A binder for this site had to cover greasy side chains while accommodating the charged and polar groups between them. The site, on a Ubiquitin Mut7-C domain-containing protein from Rhodospirillales, was largely helical, with phenylalanine, leucine, proline and alanine lying among acidic residues.

Target sequence: MNLTVKLFASFAQYLPPEAKKQTMSVDVDEGVRVGQVLLQCGVPLDECRLVIINGITHTNPAFSLEMELFPGDTLAVLPKVH

Starting antibody Fv: VH: EVQLQESGPGLVKPSETLSLTCTVSGFSLSDHRVSWVRQPPGKGLEWLGVMLLLGIAFYNSVFKSRLTISKDNSKNQVSLKLSSVTAADTAVYYCARIDKDDEAFDYWGQGTLVTVSS VL: DIVLTQSPDSLAVSLGERATINCRASESLSINGKSFLHWFQQKPGQPPKLLIYRASNRASGIPDRFSGSGSRTDFTLTISSLQAEDVAVYYCHQDYDLPWTFGGGTKVEIK

Co-folded model of the target and the binder:
């Protein structure tokens, strides 16, 4: 399945060189969870602060990283602020 | 019937590693997260960490690298290890289940007292 | 870390009277219309027991004399008519952000 992934702030370093507006397209197996997609992108899961799925913000990564994704979903992730 | 039961040595020497096991029944560790919480005698509750369905853990940063949580889904077990213990680590240790929908600690073990003493 | 401050530290209430316990968070615990604040009851020698989840929802089997209210940073647990079995320590807990934290507890006694 295909997902739209947006990586903000310091997470932009994990985007491919061709990425525009901090956005990339990712092909993954069906039934994957947020955390699995981010690991595939090289994003450190313990640095996640906010997960946004289809415009809905989730603040607790202990719950949000385990949410299941569906075809055509948009996933945006922001890092912790120090 | 949902049950959680903590087990392990009740006495641990200073500087050694505290090791506990939470054995669960009535639910699967592939369906529910489990958290560790402790309570020093006469004091309040302190969150230690949570084991996720994905098999990764989040920890209270107060413990830094001293704390390790792991699980074995086939044995219905979640383990806690706390290294380099001191008297300040003397507490009742609880494991608690997180509800799928409400995302709250809905079932707790009875707790086990661990005393750190020479 | 999000600090939860409970008040009062202890409370003496006559049987059948109202008990009110406050929890103040150092940051807002509310997003998307949900408040990530929970209440637990703990009797001596027992583990904590879930009373209220997401600020205002009674857990299964909890009597309706227990109610929770509030949002953002200010939350209240109310026992509308105190019973003898309600003598316990009450804790608020947040799972809005890591690390998850508890309030210091409020001891409720019979006057």
């Amino acid at each position: 399945m295909n997902l739209t992934v947006k990586l903000f702030a310091s997470f932009a370093q994990y985007l491919p060189p061709e990425a525009k507006k901090q956005t990339m397209s990712v092909d993954v197996d069906e039934g994957v969870r947020v955390g699995q997609v981010l690991l595939q992108c090289g994003v450190p899961l313990d640095e996640c602060r906010l997960v946004i799925i289809n415009g809905i913000t989730h603040t607790n990564p202990a719950f949000s990283l385990e949410m299941e994704l569906f075809p055509g979903d948009t996933l945006a992730v922001l890092p912790k602020v120090h | 019937e949902v049950q959680l039961q903590e087990s392990g040595p009740g006495l641990v020497k200073p500087s050694e590693t505290l090791s506990l096991t939470c054995t669960v029944s009535g639910f699967s560790l592939s369906d529910h997260r489990v958290s560790w919480v402790r309570q020093p005698p006469g004091k309040g509750l302190e969150w230690l960490g949570v084991m996720l369905l994905l098999g990764i853990a989040f920890y209270n940063s107060v413990f830094k690298s001293r704390l390790t949580i792991s699980k074995d889904n086939s044995k219905n077990q979640v383990s806690l290890k706390l290294s380099s213990v001191t008297a300040a680590d003397t507490a009742v240790y609880y494991c608690a289940r997180i509800d799928k929908d409400d995302e709250a600690f809905d079932y707790w073990g009875q707790g086990t007292l661990v005393t750190v003493s020479s | 870390d999000i600090v939860l401050t409970q008040s009062p530290d202890s409370l003496a209430v006559s049987l059948g009277e109202r008990a009110t316990i406050n929890c103040r968070a150092s940051e807002s615990l509310s997003i998307n219309g949900k408040s990530f604040l929970h209440w637990f009851q703990q009797k001596p020698g027992q583990p904590p027991k879930l009373l209220i989840y997401r600020a205002s929802n009674r857990a299964s089997g909890i009597p309706d004399r227990f109610s929770g209210s509030g949002s953002r940073t200010d939350f209240t647990l109310t026992i509308s008519s105190l019973q003898a079995e309600d003598v316990a320590v009450y804790y608020c807990h947040q799972d809005y952000d890591l690390p998850w934290t508890f309030g210091g507890g409020t001891k409720v006694e019979i006057k």

All structures and binding outcomes here were computed, not measured. Residues were numbered sequentially along each chain, not by an antibody scheme.

In the starting design, the first baseline, the heavy-chain CDR-H2 loop stretched from target Leu45 to Glu66. Side chains from both antibody chains surrounded target Phe63, and the light chain made hydrogen bonds to target Thr57, Thr59 and Asn60.

The first mutant combined heavy-chain F58H with light-chain D95Y, and its predicted hold on the target was far looser. Heavy-chain Phe58 had rested against target Asp46, Pro61 and Leu65, while light-chain Asp95 had met target Asn60 and Phe63. The mutant could not be placed reliably, so the effects of the more polar histidine and the bulkier tyrosine remained unclear.

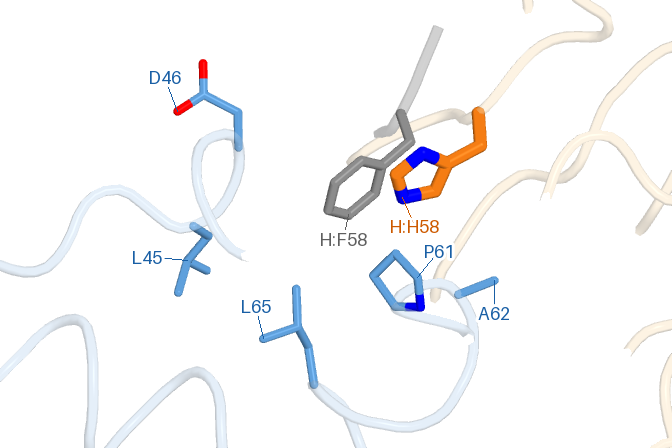
Heavy-chain F58H near target Asp46, Pro61 and Leu65, with the old side chain gray, the new one orange and target residues blue. In every panel, a dashed line is a polar contact in that particular model; the text counts only contacts that most of the models share.

With heavy-chain V50I and F58Y, predicted binding deteriorated. Heavy-chain Ile50 pressed against target Ala62, which valine had only grazed. The tyrosine kept the old ring's contacts and added a hydrogen bond to the backbone of target Leu45. These gains did not explain the decline, though stripping water from a hydroxyl can cost more than its new bond repays.

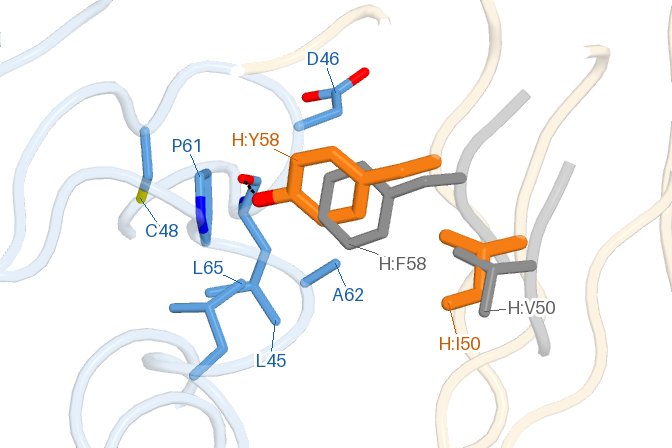
Heavy-chain F58Y and V50I beside target Leu45, Asp46, Pro61, Ala62 and Leu65.

Against the baseline, heavy-chain L52I with light-chain Y96F ranked higher for predicted binding. Heavy-chain Ile52 still touched target Ala62 and Glu66, and nearby Leu54 now reached target Leu65. Light-chain Phe96 kept its hydrogen bond to target Thr59, which came from the backbone and needed no hydroxyl. A snugger CDR-H2 may have helped, but neither swap was tested alone. Both entered the baseline.

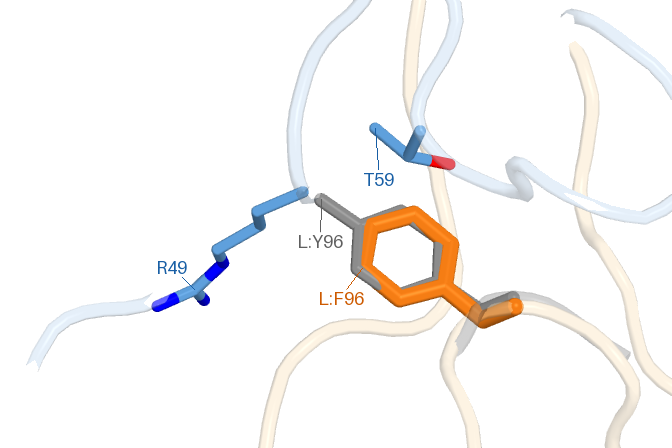
Light-chain Y96F with target Arg49 and Thr59.

Heavy-chain I52A plus light-chain N32H sharply reduced modelled binding. No dependable structure emerged. Alanine presumably left a gap where isoleucine had met target Ala62 and Glu66, and histidine may not have reproduced the asparagine's hydrogen bond to the backbone of target Thr57.

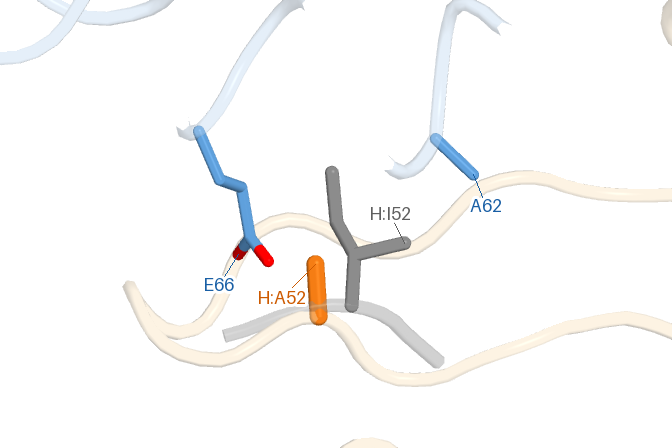
Heavy-chain I52A next to target Ala62 and Glu66.

Next came heavy-chain I56V and E103R, and the predicted hold was tighter. Valine stayed against target Leu45, and arginine, like the glutamate before it, lay against target Phe63. The light chain lost contacts with target Thr57 and Thr59, including the hydrogen bond from its Asn32. Contacts alone did not explain the gain, although a cation might suit an aromatic ring and an acidic neighbourhood better than glutamate. Both swaps were kept.

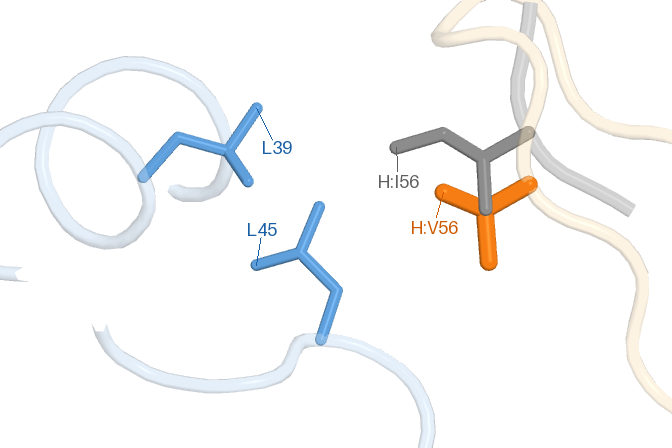
Heavy-chain I56V near target Leu39 and Leu45.

For heavy-chain F58M with light-chain D95N, binding was predicted to weaken. Methionine retained target Pro61 and Ala62 but let go of Asp46 and Leu65, suggesting that a thin, flexible chain covered this patch less well than a ring. Light-chain Asn95 preserved the backbone hydrogen bond to target Asn60 but left target Phe63, which heavy-chain Asp102 now touched.

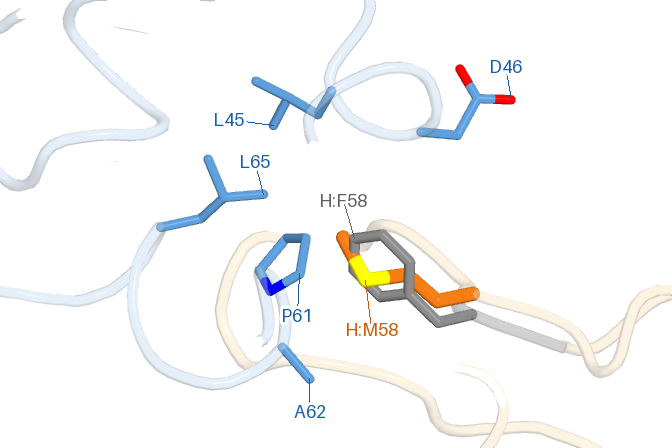
Heavy-chain F58M among target Asp46, Pro61, Ala62 and Leu65.

The mutant with heavy-chain I52Q and F58G ranked far below the baseline for computed binding. Its position on the target was uncertain. Glycine removed the ring that had spanned target Asp46, Pro61, Ala62 and Leu65, and glutamine replaced the hydrocarbon beside Ala62 with a polar side chain, so lost nonpolar contact was a plausible cause.

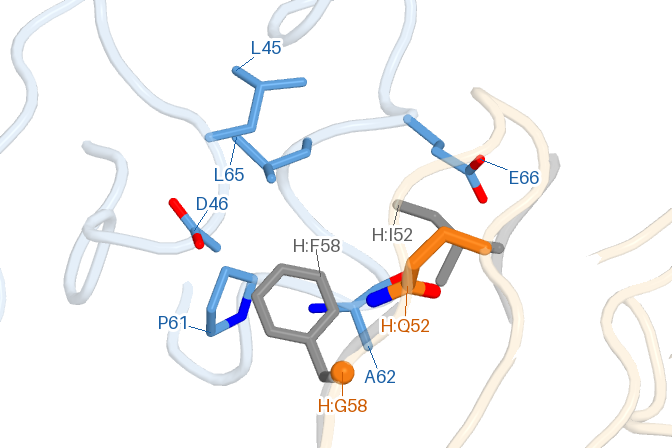
Heavy-chain F58G and I52Q, laid onto the baseline pose, with target Pro61, Ala62, Leu65 and Glu66.

At the same positions, heavy-chain I52R and F58L greatly reduced predicted binding. Again there was no trustworthy complex. Arginine might in principle have paired with target Glu66, but it may have been too long and polar beside target Ala62, while leucine offered hydrophobicity without a broad, flat face.

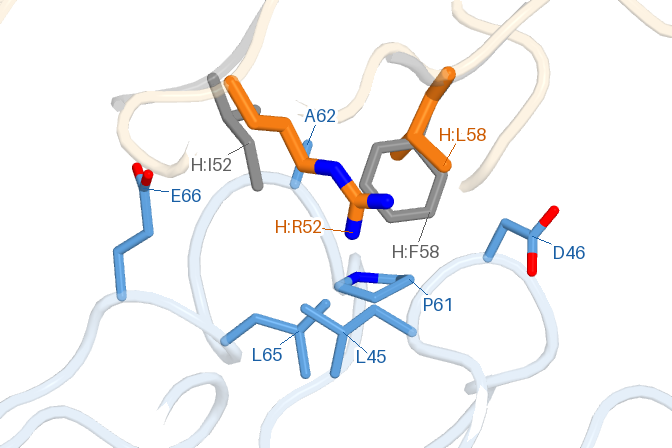
Heavy-chain F58L and I52R, overlaid on the baseline pose, with target Pro61, Ala62, Leu65 and Glu66.

Heavy-chain L53M and V56I left the predicted hold neither tighter nor looser. Methionine met target Glu66 as leucine had, backbone hydrogen bond included, and isoleucine stayed on target Leu45. The light-chain contacts with target Thr57 and Thr59 returned, while heavy-chain Leu54 lost target Gly35. Both positions seemed to tolerate similar nonpolar side chains, and the baseline was unchanged.

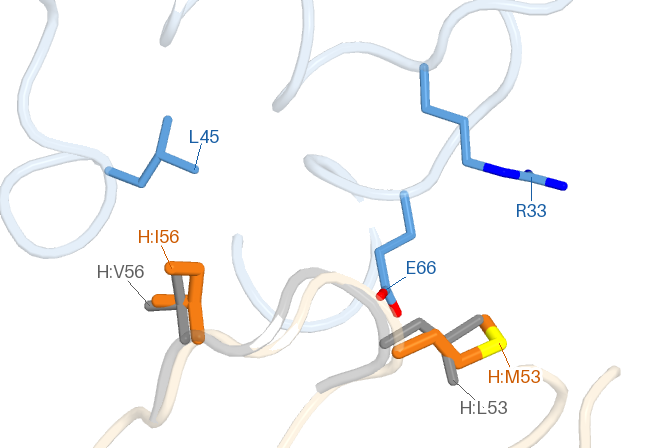
Heavy-chain L53M and V56I with target Arg33, Leu45 and Glu66.

With heavy-chain R33G and I52V, modelled binding deteriorated. Heavy-chain Arg33 had formed a salt bridge with target Glu66, leaned on target Phe63 and hydrogen-bonded to the backbone of target Ala62. Glycine made no lasting contact, whereas valine kept the isoleucine's partners, so the missing arginine was the likelier, though unproven, cause.

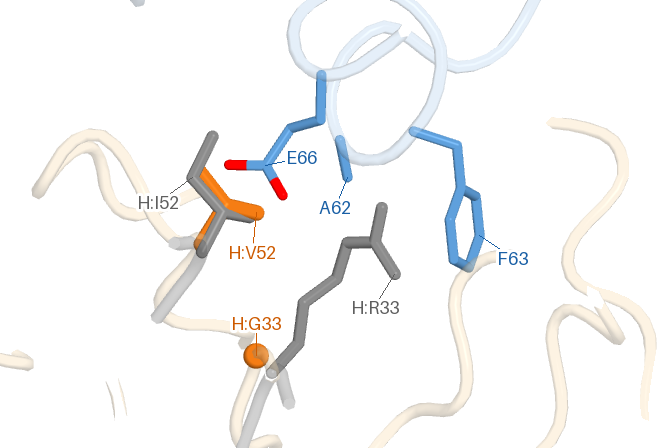
Heavy-chain I52V and R33G facing target Ala62, Phe63 and Glu66.

Heavy-chain R33Y with light-chain I31L ranked above the baseline for predicted binding. Tyrosine gave up the salt bridge but kept the hydrogen bond to the target Ala62 backbone, and lay across Ala62, Phe63 and Glu66. Broad ring contact may have outweighed the ion pair. Light-chain Leu31, like its predecessor, only skimmed target Thr57. Elsewhere, heavy-chain Ile52 gained target Leu65 and light-chain Trp100 lost target Ala62. Both swaps were carried forward.

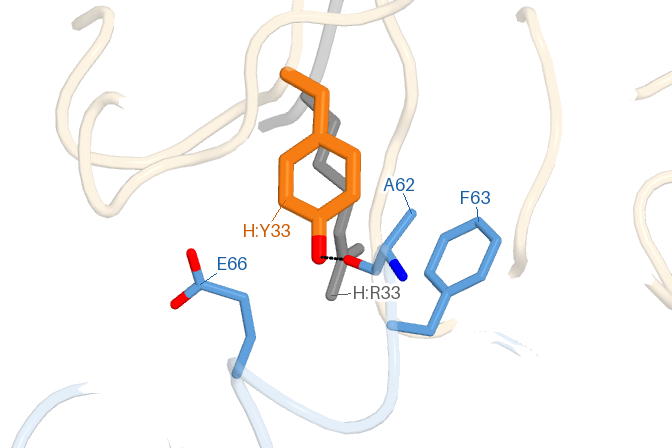
Heavy-chain R33Y beside target Ala62, Phe63 and Glu66.

Heavy-chain L53D together with light-chain F96Y reduced computed binding. Aspartate kept the backbone hydrogen bond to target Glu66 and added a salt bridge with target Arg33, but brought negative charge close to Glu66, where leucine had rested. Repulsion may have outweighed the gains, which also included a hydrogen bond from the light-chain Tyr96 backbone to target Thr59 and a salt bridge from heavy-chain Lys100 to target Glu66.

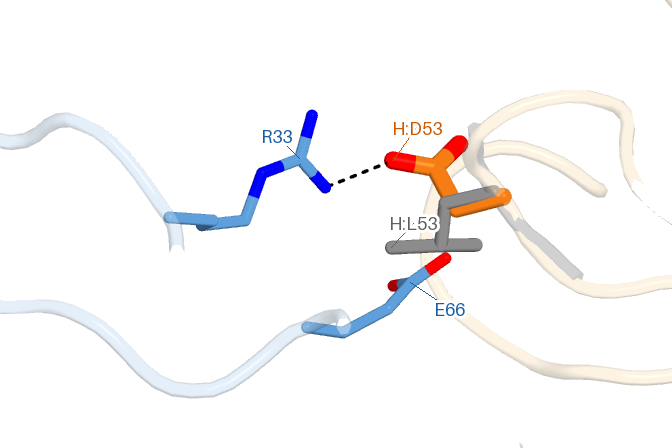
Heavy-chain L53D with target Arg33 and Glu66.

When heavy-chain F58V was paired with light-chain N32L, the predicted hold became much looser. The mutant had no well-defined placement. Light-chain Asn32 had by then only brushed target Ile56, whereas heavy-chain Phe58 had covered target Pro61, Ala62 and Leu65, a span probably beyond valine's reach.

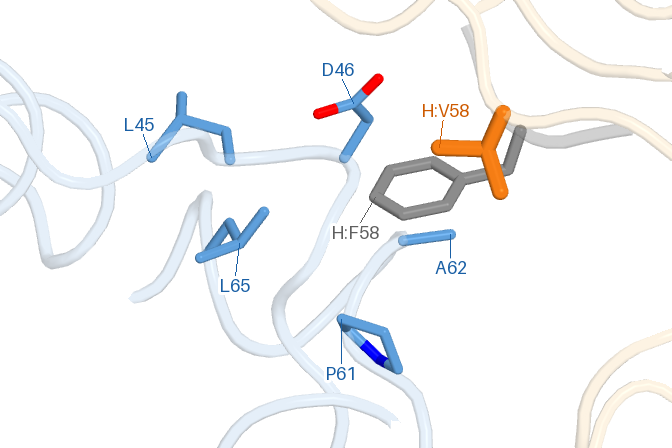
Heavy-chain F58V, superimposed on the baseline pose, near target Pro61, Ala62 and Leu65.

For light-chain D97Q and W100M, binding was predicted to improve. Glutamine, like aspartate, stayed at the fringe of target Thr59 and Asn60, and methionine replaced tryptophan against target Phe63. Elsewhere, heavy-chain Leu54 reached target Arg33, heavy-chain Phe58 regained target Asp46, and light-chain Leu31 settled on target Thr57. A slimmer side chain or the loss of a negative charge may have let the antibody sit closer. This pair joined the baseline.

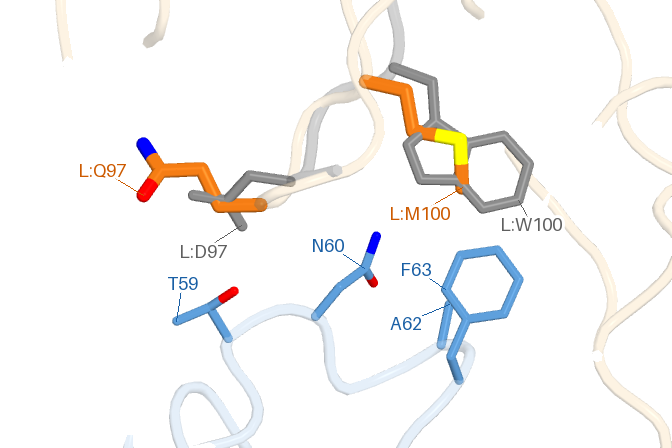
Light-chain W100M and D97Q with target Thr59, Asn60, Ala62 and Phe63.

Compared with that baseline, heavy-chain R103I with light-chain L98I ranked lower for predicted binding. Light-chain Ile98 kept the leucine's contacts with target Asn60 and Pro61. Heavy-chain Ile103, however, lost the arginine's contact with target Phe63 and found no stable substitute, which may account for the drop.

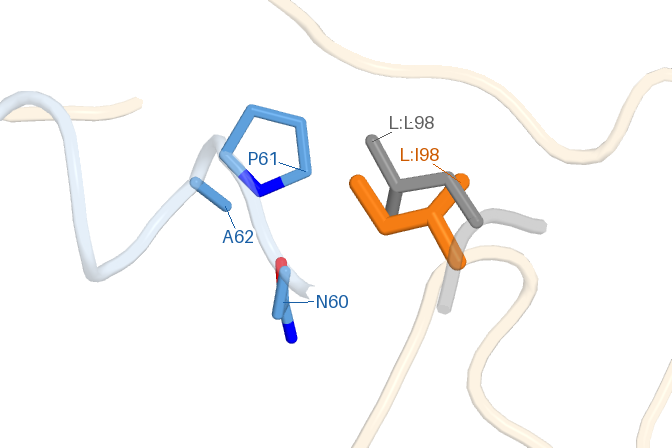
Light-chain L98I next to target Asn60, Pro61 and Ala62.

Heavy-chain L53E plus light-chain D95L strongly reduced modelled binding. Glutamate preserved the leucine's contacts with target Glu66 but, like aspartate earlier, set a like charge beside it. Light-chain Leu95 still met target Asn60 and Phe63, while light-chain Leu31 slipped off target Thr57. Repulsion was again a reasonable inference, although the light-chain swap could have contributed.

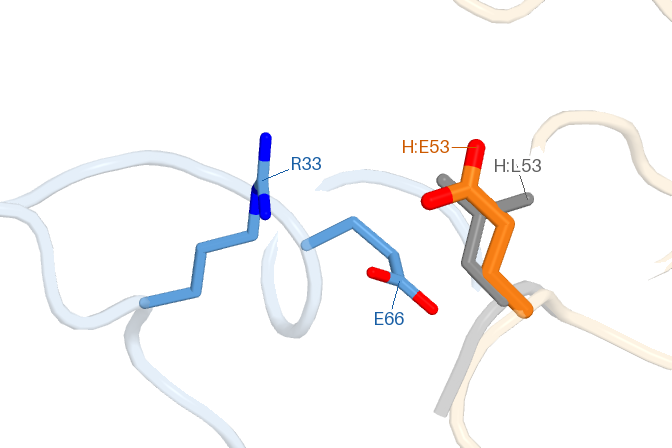
Heavy-chain L53E near target Arg33 and Glu66.

Heavy-chain L54D and V56R made the predicted hold far looser. Heavy-chain Leu54 had nestled among target Arg33, Gly35, Gln36, Leu65 and Glu66, and heavy-chain Val56 against target Leu45 and Asp46. No reliable arrangement was found for the mutant, but burying charges where hydrocarbon had fitted would probably have been costly.

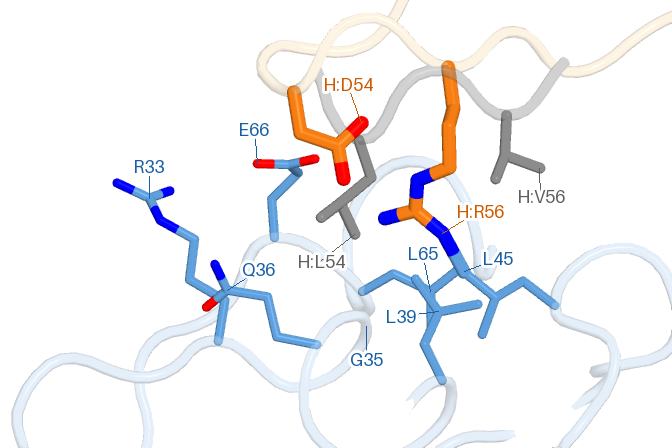
Heavy-chain L54D and V56R among target Arg33, Gln36, Leu45, Leu65 and Glu66.

With heavy-chain Y33H and R103S, binding was predicted to deteriorate. Histidine still touched target Phe63 and Glu66 but lost both the contact and the hydrogen bond with Ala62, perhaps because it was shorter than tyrosine. Serine remained against target Phe63, though without the arginine's charge or length.

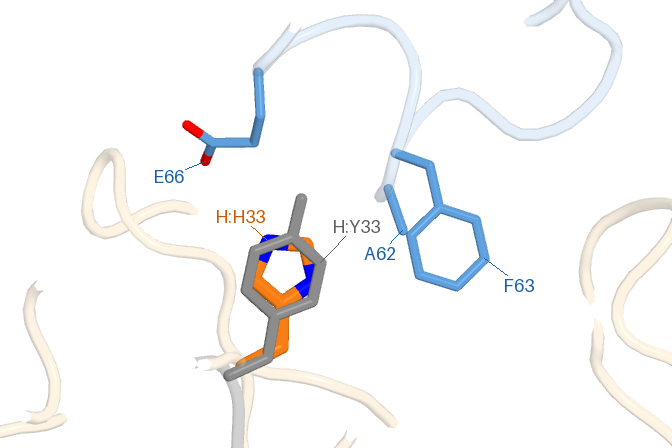
Heavy-chain Y33H facing target Ala62, Phe63 and Glu66.

The best design overall carried heavy-chain R33Y, L52I, I56V and E103R with light-chain I31L, Y96F, D97Q and W100M. It ranked far above the start for predicted binding, and its interface was modelled with confidence.

Final sequence: VH: EVQLQESGPGLVKPSETLSLTCTVSGFSLSDHYVSWVRQPPGKGLEWLGVMILLGVAFYNSVFKSRLTISKDNSKNQVSLKLSSVTAADTAVYYCARIDKDDRAFDYWGQGTLVTVSS VL: DIVLTQSPDSLAVSLGERATINCRASESLSLNGKSFLHWFQQKPGQPPKLLIYRASNRASGIPDRFSGSGSRTDFTLTISSLQAEDVAVYYCHQDFQLPMTFGGGTKVEIK

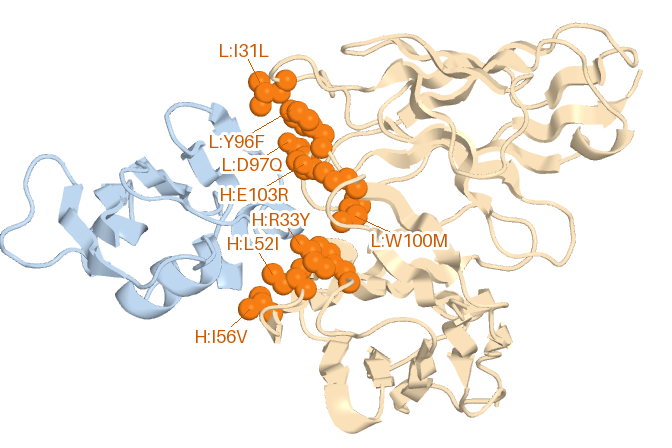
The whole final complex, with the target pale blue, the binder pale orange and side chains that differ from the start as orange spheres.

The predictions favored close, largely nonpolar coverage of the target helix from Pro61 to Glu66, although paired swaps left each position's share uncertain. On the heavy chain, that meant phenylalanine at 58 over target Pro61, Ala62 and Leu65, isoleucine at 52, leucine at 54, and valine or isoleucine at 56 against target Leu45. Heavy-chain 53 accepted leucine or methionine, with the backbone at 53 and 54 hydrogen-bonding to target Glu66. Tyrosine at heavy-chain 33 supplied both a ring and a hydrogen bond to target Ala62. Around target Phe63, the favored set was heavy-chain Ile98 and Arg103 with light-chain Asp95 and Met100, while the light-chain backbone held target Thr59 and Asn60.

The predictions argued against replacing heavy-chain Phe58 or light-chain Asp95, putting an acid at heavy-chain 53 beside target Glu66, charging heavy-chain 54 and 56, making heavy-chain 52 smaller or polar, and shortening heavy-chain 33 or 103. They favored shape fit and the absence of like-charge neighbours over simply adding hydrogen bonds or salt bridges.